Varying an antibody Fv against a bacterial RidA family protein

The target, a bacterial RidA family protein: MPPSLGDSSASAYSHGVRVGDMLFLAGHTGTAENEPTNFDTQARRAFAQLEAVLKTAGGSLNDIVTMTVFITDVRLGPEFLKIRKEILGRDFPASALIGVSRLMPVDGLLEIQAIAVLPCRDTATR

The starting Fv (H: and L: mark its heavy and light chains, each numbered sequentially; target residues have no prefix): VH: QVQLVESGGGVVRPGRSLRLSCAASGFTFSDYDMNWVRQAPGKGLEWVAYISYDGSDKYYRDSVKGRFTISRDDSKNTLYLQMNSLRTEDTAVYYCARDLHPGFSSGAGLGDFYVWGLGTTVTVSS VL: DIVMTQSPLSLSVTPGEPASISCRSSQSPPEKEVIIPRDWYLQKPGHSPQLLIYLSALRASGVPDRFSGSGSGTEYTLKISRVEAEDVGVYYCMQGSQNSITFGQGTKLEIK

Co-folded model of the target and the binder:
Amino acid sequence: MPPSLGDSSASAYSHGVRVGDMLFLAGHTGTAENEPTNFDTQARRAFAQLEAVLKTAGGSLNDIVTMTVFITDVRLGPEFLKIRKEILGRDFPASALIGVSRLMPVDGLLEIQAIAVLPCRDTATR
Amino acid sequence: QVQLVESGGGVVRPGRSLRLSCAASGFTFSDYDMNWVRQAPGKGLEWVAYISYDGSDKYYRDSVKGRFTISRDDSKNTLYLQMNSLRTEDTAVYYCARDLHPGFSSGAGLGDFYVWGLGTTVTVSS
Amino acid sequence: DIVMTQSPLSLSVTPGEPASISCRSSQSPPEKEVIIPRDWYLQKPGHSPQLLIYLSALRASGVPDRFSGSGSGTEYTLKISRVEAEDVGVYYCMQGSQNSITFGQGTKLEIK
Repeated sequence: MPPSLGDSSASAYSHGVRVGDMLFLAGHTGTAENEPTNFDTQARRAFAQLEAVLKTAGGSLNDIVTMTVFITDVRLGPEFLKIRKEILGRDFPASALIGVSRLMPVDGLLEIQAIAVLPCRDTATR
Repeated sequence: QVQLVESGGGVVRPGRSLRLSCAASGFTFSDYDMNWVRQAPGKGLEWVAYISYDGSDKYYRDSVKGRFTISRDDSKNTLYLQMNSLRTEDTAVYYCARDLHPGFSSGAGLGDFYVWGLGTTVTVSS
Repeated sequence: DIVMTQSPLSLSVTPGEPASISCRSSQSPPEKEVIIPRDWYLQKPGHSPQLLIYLSALRASGVPDRFSGSGSGTEYTLKISRVEAEDVGVYYCMQGSQNSITFGQGTKLEIK
């Protein structure tokens, strides 16, 4: 089957999908090649991954309006909240923080899925 | 230590066949998608073929469809490329490259090739 | 279908000065836009390619912070803030969409 945007069976997911001004972001775990399993590092990298996808779409972390956070150990929830506050600063998104048994990457300690509302795109300049 | 080692290259006449092998070590081979990428002398990189971690999906560049077959044997930690009906334009160094761990929610980009083999040279000449 | 065009194809830089390489894809964003980040690879002379940048902007492990990536839509940029002798080689952008992987044609970086 020839590839097309949103029509590929090989990838099973997209990093993000933009419809109008809304960006639907895939979950990001902050895992990376050759990195030790560490909650602080993964949480910070998950935000960096979200930010990279947002910037690829023309937005920023400030454009996130809702966030669902999956965490394998809910006792680390307060640490996550401190990291999120540090990174986002102000005007925090709607949020859920949810305990799960396991994430798809076996070393994943958390995963963040989000929806953003992006700055208006002028279709004449695309 | 994570390693990919290609073998099976050589000098052959047009119309002949070769089978390339890529031996993997230092990671759980059955968890990863795999690719072949080639580079003609003095030219750039060119993707050749992809196989999913479970072997269920295979994709090829148009110029090799019907002539090349990618396959894997997880019991031997080995990736293969069967190259039939070789042409002079198939002359290249062939690299195997490890794709990211398959994961619906990892958020890491598909096609992030952190691990490459050293390459094996295929020369097709009369 | 997707063509990745790099500019420039060759670059000669005085050590310590900045360098910039762009990568443009042939497709305009559709109405329902799948966001496809870009990777950057460096192939040093005589070596296999190595990943430098993934997700358009994130440095791979061990990559110095003088390398940075940016871009959106159809145009993406790799910047080197201060070129060093070890940066010599050919730089490739790469797009890993659904069923296909496409490399740009490469940009050769040399020291003046």

All structures and outcomes here are computed predictions, and none has been tested by experiment.

Step 1. L:Leu55, in CDR-L2, rests against target His15 and Gln49. How would you characterise the effect of L:L55G on binding? Result: unfavourable; predicted binding suffers, and the starting design remains the incumbent, the best so far. The variant cannot be placed reliably on the target. Glycine has no side chain, so it probably leaves a gap where leucine supports the interface.

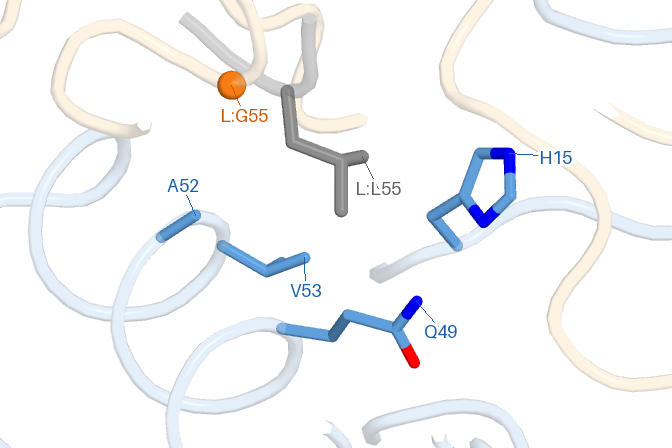
L:L55G beside target His15, Gln49, Ala52 and Val53, with the old side chain gray, the new residue orange and the target blue. Each close-up shows one of several predicted models, with close polar atoms joined by dashes; the text follows the consensus of the predictions, so the two can differ.

Step 2. In the same loop, L:Leu58 lies against Ala48, Gln49 and Ala52 of a target helix. Does the L:L58V variant outperform the incumbent at binding? Result: no, it is predicted to underperform by a wide margin. No dependable bound arrangement emerges. Valine is still hydrophobic, but it is shorter and branches nearer the backbone, so it likely cannot cover the helix as leucine does.

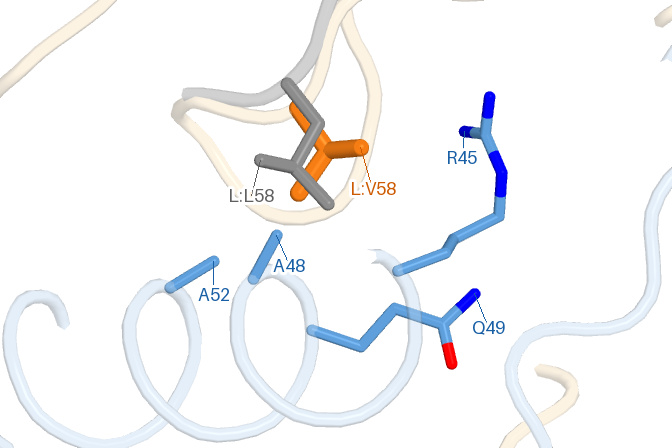
L:L58V with target Arg45, Ala48, Gln49 and Ala52.

Step 3. H:Gly107, in CDR-H3, grazes target Tyr13 and His28. L:Ile35, in CDR-L1, forms a backbone-to-backbone hydrogen bond with Gly16 and nestles among Gly16, Leu23, Thr56 and Ala57. What is the verdict on H:G107S together with L:I35Q? Result: strongly detrimental to predicted binding. The modelled complex is too uncertain to interpret. A polar amide in a largely nonpolar patch is a plausible cause, though this step cannot separate the two replacements.

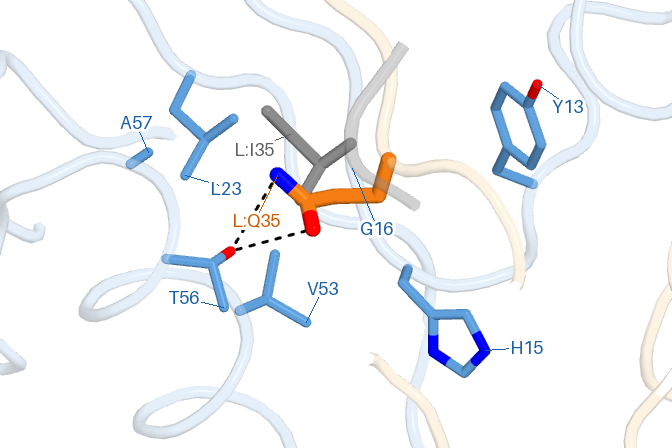
L:I35Q among target residues including Gly16, Leu23, Thr56 and Ala57.

Step 4. L:Pro29, in CDR-L1, only brushes target Arg121. Will L:P29D let the binder engage the target more strongly? Result: yes, more strongly in the prediction, and L:P29D is carried forward. The aspartate has no lasting target contact, but framework L:Gly73 gains a backbone-to-backbone hydrogen bond with Thr56. Removing proline's constraint may let the light chain settle differently; contacts at the replaced position do not explain the gain.

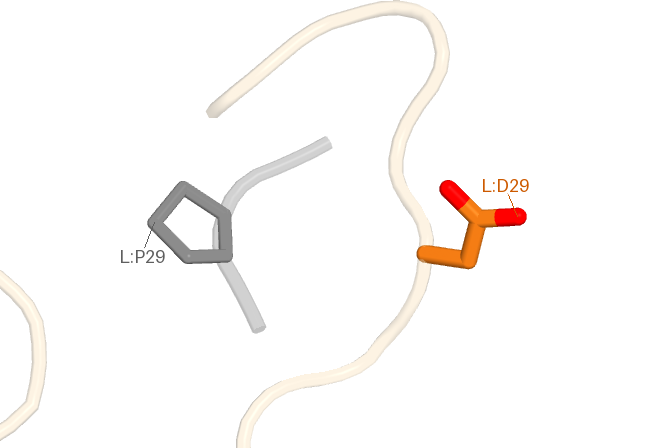
L:P29D, with the old binder laid onto the new pose and no target residue near enough to draw.

Step 5. L:Glu33 lies against target Arg18, hydrogen-bonds to it backbone to backbone, and forms a salt bridge with Arg121. What effect does L:E33Q have on binding? Result: neutral; predicted binding is essentially unaltered, and the incumbent stays. Glutamine keeps the backbone bond but loses the salt bridge and the packing against Arg18, while L:Lys32 loses its contact with Val19. The backbone pairing seems to matter more here than the charge.

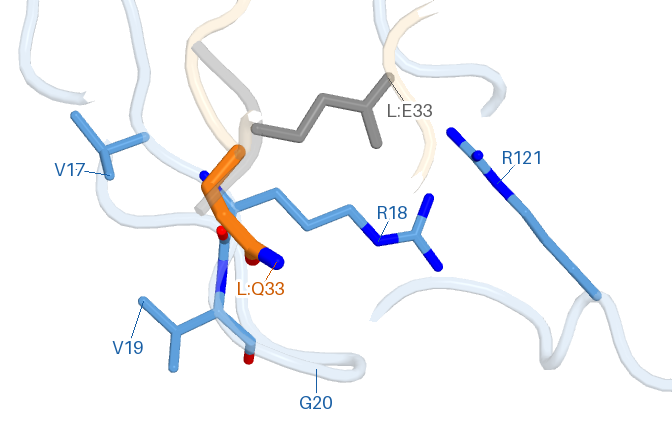
L:E33Q near target Arg18, Val19 and Arg121.

Step 6. L:Leu58 still covers target Ala48, Gln49 and Ala52. Does L:L58I, which changes its shape but not its size, outperform the incumbent? Result: no, it underperforms in predicted binding. Isoleucine keeps both alanines but loses Gln49, and the binder shifts: L:Ile35 gains Val53, while H:Tyr50 loses its packing and hydrogen bond with Ala10. As with valine, branching next to the backbone appears to fit this helix poorly.

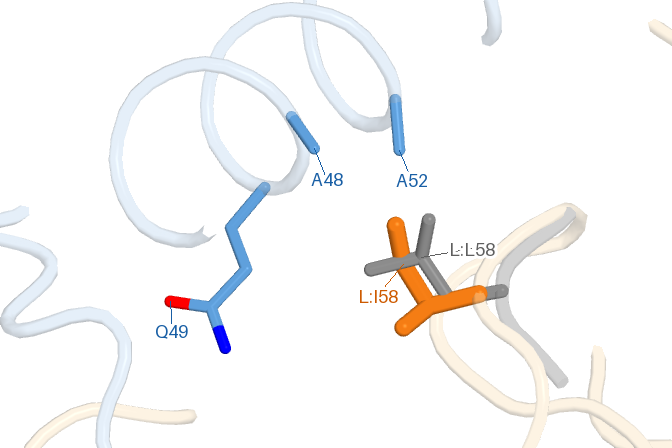
L:L58I with target Ala48, Gln49 and Ala52.

Step 7. H:Ser106, in CDR-H3, skims target Tyr13, Gly27, His28 and Thr29, while L:Lys32 leans on Val17 and Val19. What is the verdict on H:S106H with L:K32V? Result: beneficial to predicted binding, and both join the incumbent. The histidine lightly contacts Tyr13, His15, His28, Thr29 and Gln49, and the valine sits against Pro2 and Val19. Histidine offers more reach, and valine may suit nonpolar neighbours better than lysine, but neither can be credited alone.

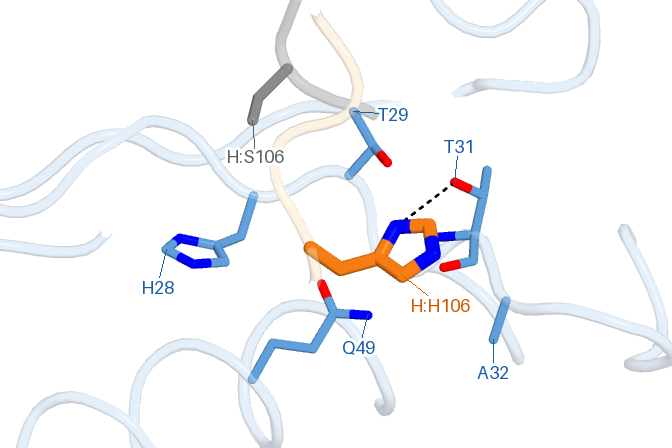
H:S106H near target His28, Thr29 and Gln49, with the old binder laid onto the new pose.

Step 8. H:Gly107 now makes only glancing contact with target His15. Will H:G107S on its own let the binder engage more strongly? Result: no, it is predicted to engage about as strongly, so glycine stays. Serine hydrogen-bonds to the Gly27 backbone and meets His28, and the H:Gly109 backbone gains a bond to His15. These bonds may only repay the cost of displacing water. The outcome also points to L:I35Q as the likely problem in step 3, although the background has since changed.

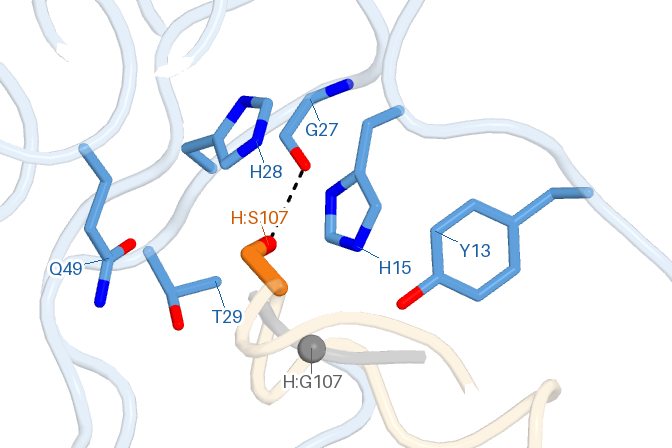
H:G107S among target residues including His15, Gly27 and His28.

Step 9. H:Gly103, also in CDR-H3, just reaches target Met104. How would you characterise the effect of H:G103Y? Result: neutral; computed binding is about the same, and the replacement is not kept. Tyrosine settles against Met104, H:His106 against Pro105, and L:Asp29 against Arg121. The added contacts bring no clear benefit, perhaps because losing glycine's backbone freedom offsets them.

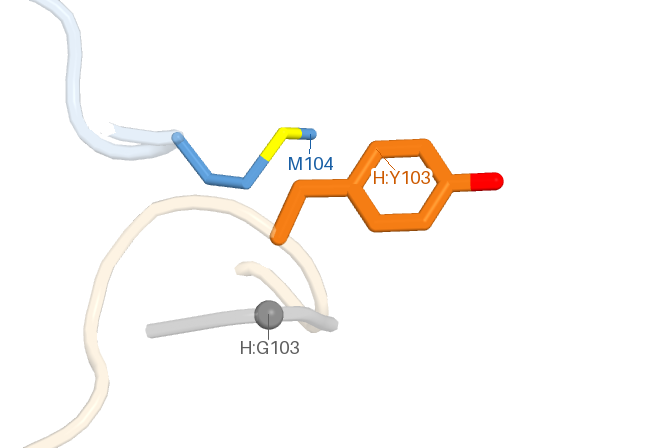
H:G103Y beside target Met104.

Step 10. L:Ala57, in CDR-L2, has no persistent contact with the target. Does the L:A57S variant outperform the incumbent? Result: yes, it outperforms in predicted binding and becomes the incumbent. Serine only grazes Ala52, which hardly explains the gain. A small polar side chain may suit this edge of the interface, where a hydroxyl could remain in water.

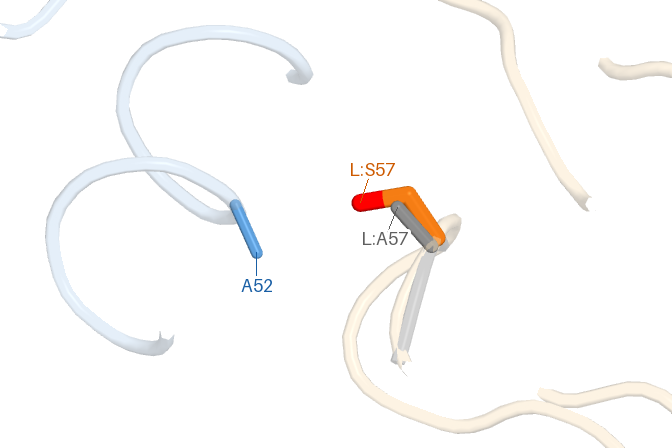
L:A57S beside target Ala52.

Step 11. L:Ile35 retains its backbone bond with target Gly16 and its seat among Gly16, Leu23, Thr56 and Ala57. What is the verdict on L:I35L? Result: detrimental to predicted binding. Leucine preserves the bond and most of the packing but loses Thr56. This patch seems to select for isoleucine's shape as well as its hydrophobicity, the reverse of the preference at L:Leu58.

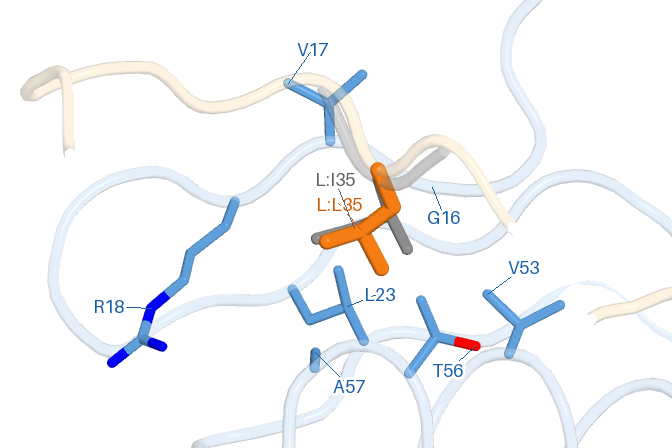
L:I35L near target Gly16, Leu23, Thr56 and Ala57.

Step 12. In the incumbent, H:His106 fits against target Thr29, Met104, Pro105 and Glu111 and hydrogen-bonds to Glu111. L:Ile35 occupies the patch at Gly16, Leu23, Thr56 and Ala57. Will H:H106T with L:I35W let the binder engage more strongly? Result: no, far less strongly, by prediction. No trustworthy binding mode is found. Tryptophan may overfill the patch and threonine may fall short of histidine's partners, but their shares of the loss are unknown.

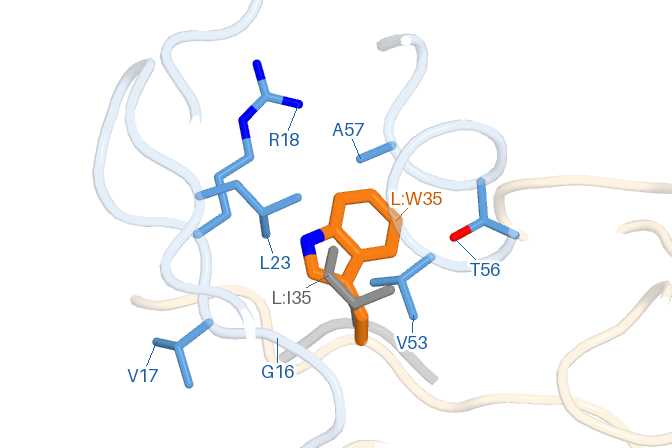
L:I35W near target Gly16, Leu23, Val53, Thr56 and Ala57.

Step 13. L:Ser57 sits in light contact with target Ala52. What effect does L:S57V have on binding? Result: unfavourable; modelled binding suffers. Valine presses more closely on Ala52, and L:Ile35 picks up Val53. Despite this extra packing, exchanging a hydroxyl for a branched nonpolar group probably crowds the loop or costs it favourable contact with water.

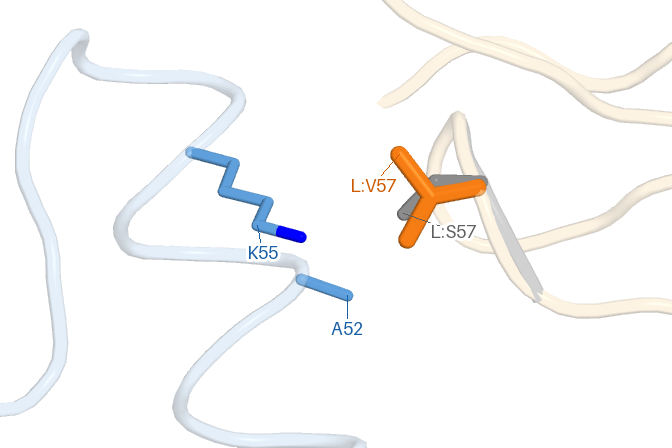
L:S57V with target Ala52 and Lys55.

Step 14. L:Asn99, in CDR-L3, brushes target Asp7. Does the L:N99S variant outperform the incumbent? Result: no, they are predicted to perform alike, and asparagine stays. Serine makes faint contact with Asp7 and Ser9. Both side chains are small and polar and neither grips this target loop, so the position probably contributes little.

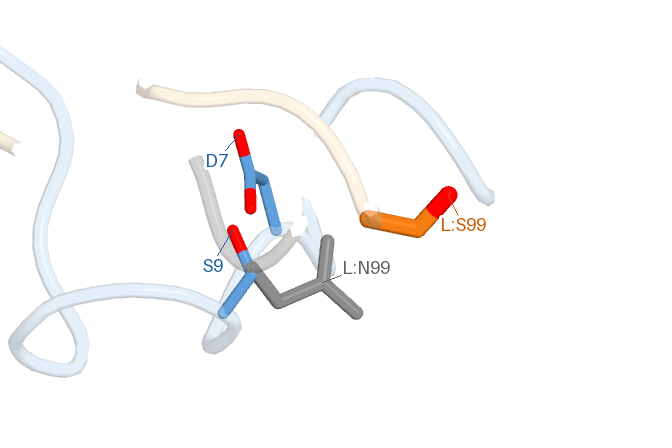
L:N99S near target Asp7 and Ser9, with the old binder laid onto the new pose.

Step 15. L:Ser57 remains just within reach of target Ala52. What is the verdict on L:S57L? Result: strongly detrimental to predicted binding. Leucine lies against both Ala52 and Lys55, so again added contact is a poor guide. With serine ahead of alanine, valine behind serine and leucine far behind, the position appears to favour a small polar residue over hydrophobic bulk.

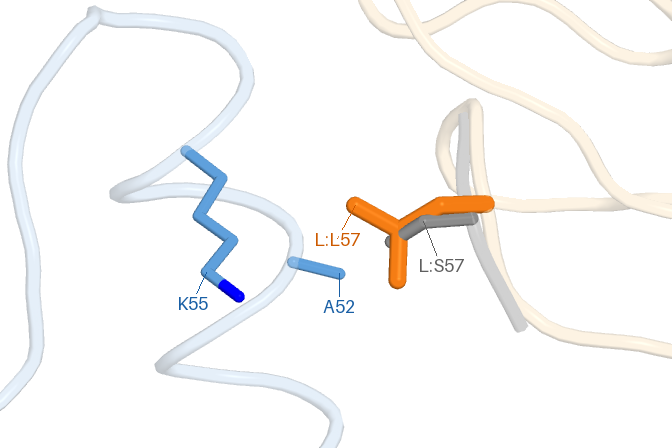
L:S57L with target Ala52 and Lys55.

Step 16. L:Pro37, in CDR-L1, rests on target His15. Will L:P37Q let the binder engage more strongly? Result: no, it is expected to engage far less strongly. Glutamine keeps the contact and adds a hydrogen bond to His15. L:Ile35 gains a backbone bond with His15 and, like L:Leu55, meets Val53, but it loses Leu23 and Ala57, while L:Ser56 loses its hydrogen bond to Thr56. Proline's rigidity probably holds the loop in the shape that seats L:Ile35.

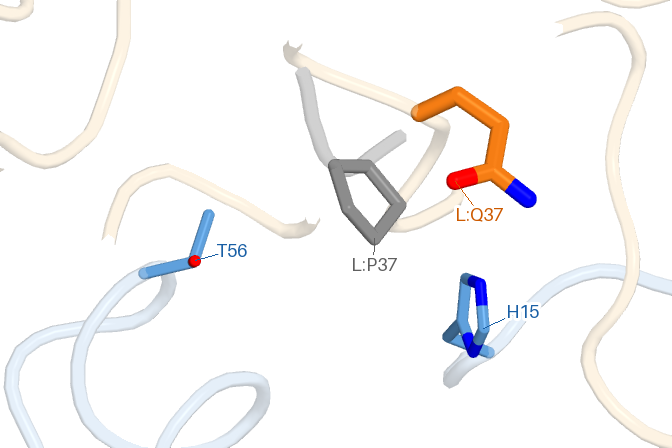
L:P37Q with target His15 and Thr56.

Step 17. L:Ser61, in CDR-L2, hydrogen-bonds to target Glu35, whereas L:Ser97, in CDR-L3, has no stable target contact. How would you characterise the effect of L:S61T with L:S97R? Result: unfavourable; predicted binding suffers. Threonine loses the bond and only skims Glu33 and Glu35, and arginine finds no steady partner on the target. The lost bond is a plausible cause, but an indirect effect of arginine cannot be excluded.

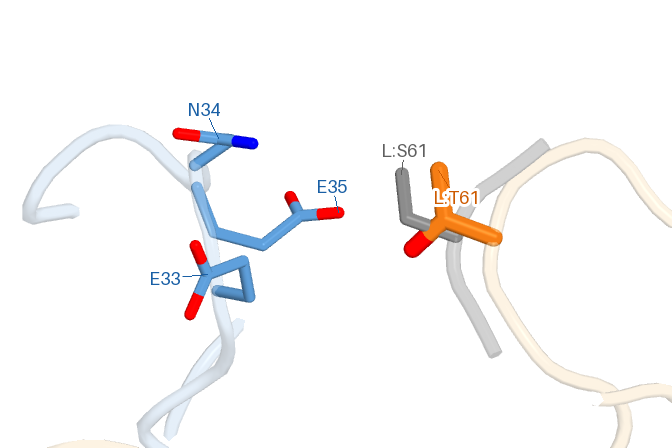
L:S61T with target Glu33, Asn34 and Glu35.

The best design of the series is the incumbent from step 10, carrying L:P29D, L:K32V, L:A57S and H:S106H. It ranks far above the start in predicted binding, and its interface is modelled with moderate confidence.

Its sequence: VH: QVQLVESGGGVVRPGRSLRLSCAASGFTFSDYDMNWVRQAPGKGLEWVAYISYDGSDKYYRDSVKGRFTISRDDSKNTLYLQMNSLRTEDTAVYYCARDLHPGFSHGAGLGDFYVWGLGTTVTVSS VL: DIVMTQSPLSLSVTPGEPASISCRSSQSDPEVEVIIPRDWYLQKPGHSPQLLIYLSSLRASGVPDRFSGSGSGTEYTLKISRVEAEDVGVYYCMQGSQNSITFGQGTKLEIK

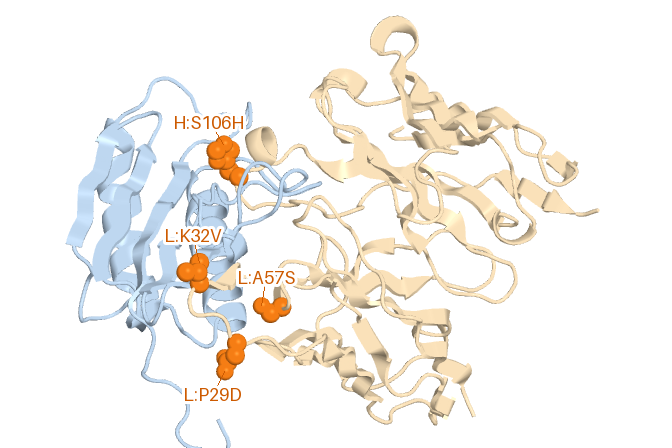
The whole final complex, with the target pale blue, the binder pale orange and side chains that differ from the start as orange spheres.

Against this target, the predictions favour a CDR-L1 that pairs backbone to backbone with Gly16, Arg18 and Gly20, through L:Ile35, L:Glu33 and L:Glu31 respectively. L:Ile35 supplies the preferred hydrophobic shape for Leu23, Thr56 and Ala57, and rigid L:Pro37 rests on His15, while the charge of L:Glu33 appears dispensable. Along the target helix they favour leucines, L:Leu55 and L:Leu58, with small, polar L:Ser57 between them and hydrogen bonds to Thr56 from L:Ser56 and L:Gly73.

Elsewhere, the favoured design places H:His106 against Glu111 and nonpolar L:Val32 against Val19, a benefit seen only as a pair. It has L:Asp29 in place of proline, a hydrogen bond from L:Ser61 to Glu35, and a salt bridge from H:Arg98 to target Glu33. The predictions argue against removing the L:Leu55 side chain, reshaping L:Leu58 or L:Ile35, loosening the loop at L:Pro37, or adding hydrophobic bulk at L:Ser57, even when the replacement makes new contacts.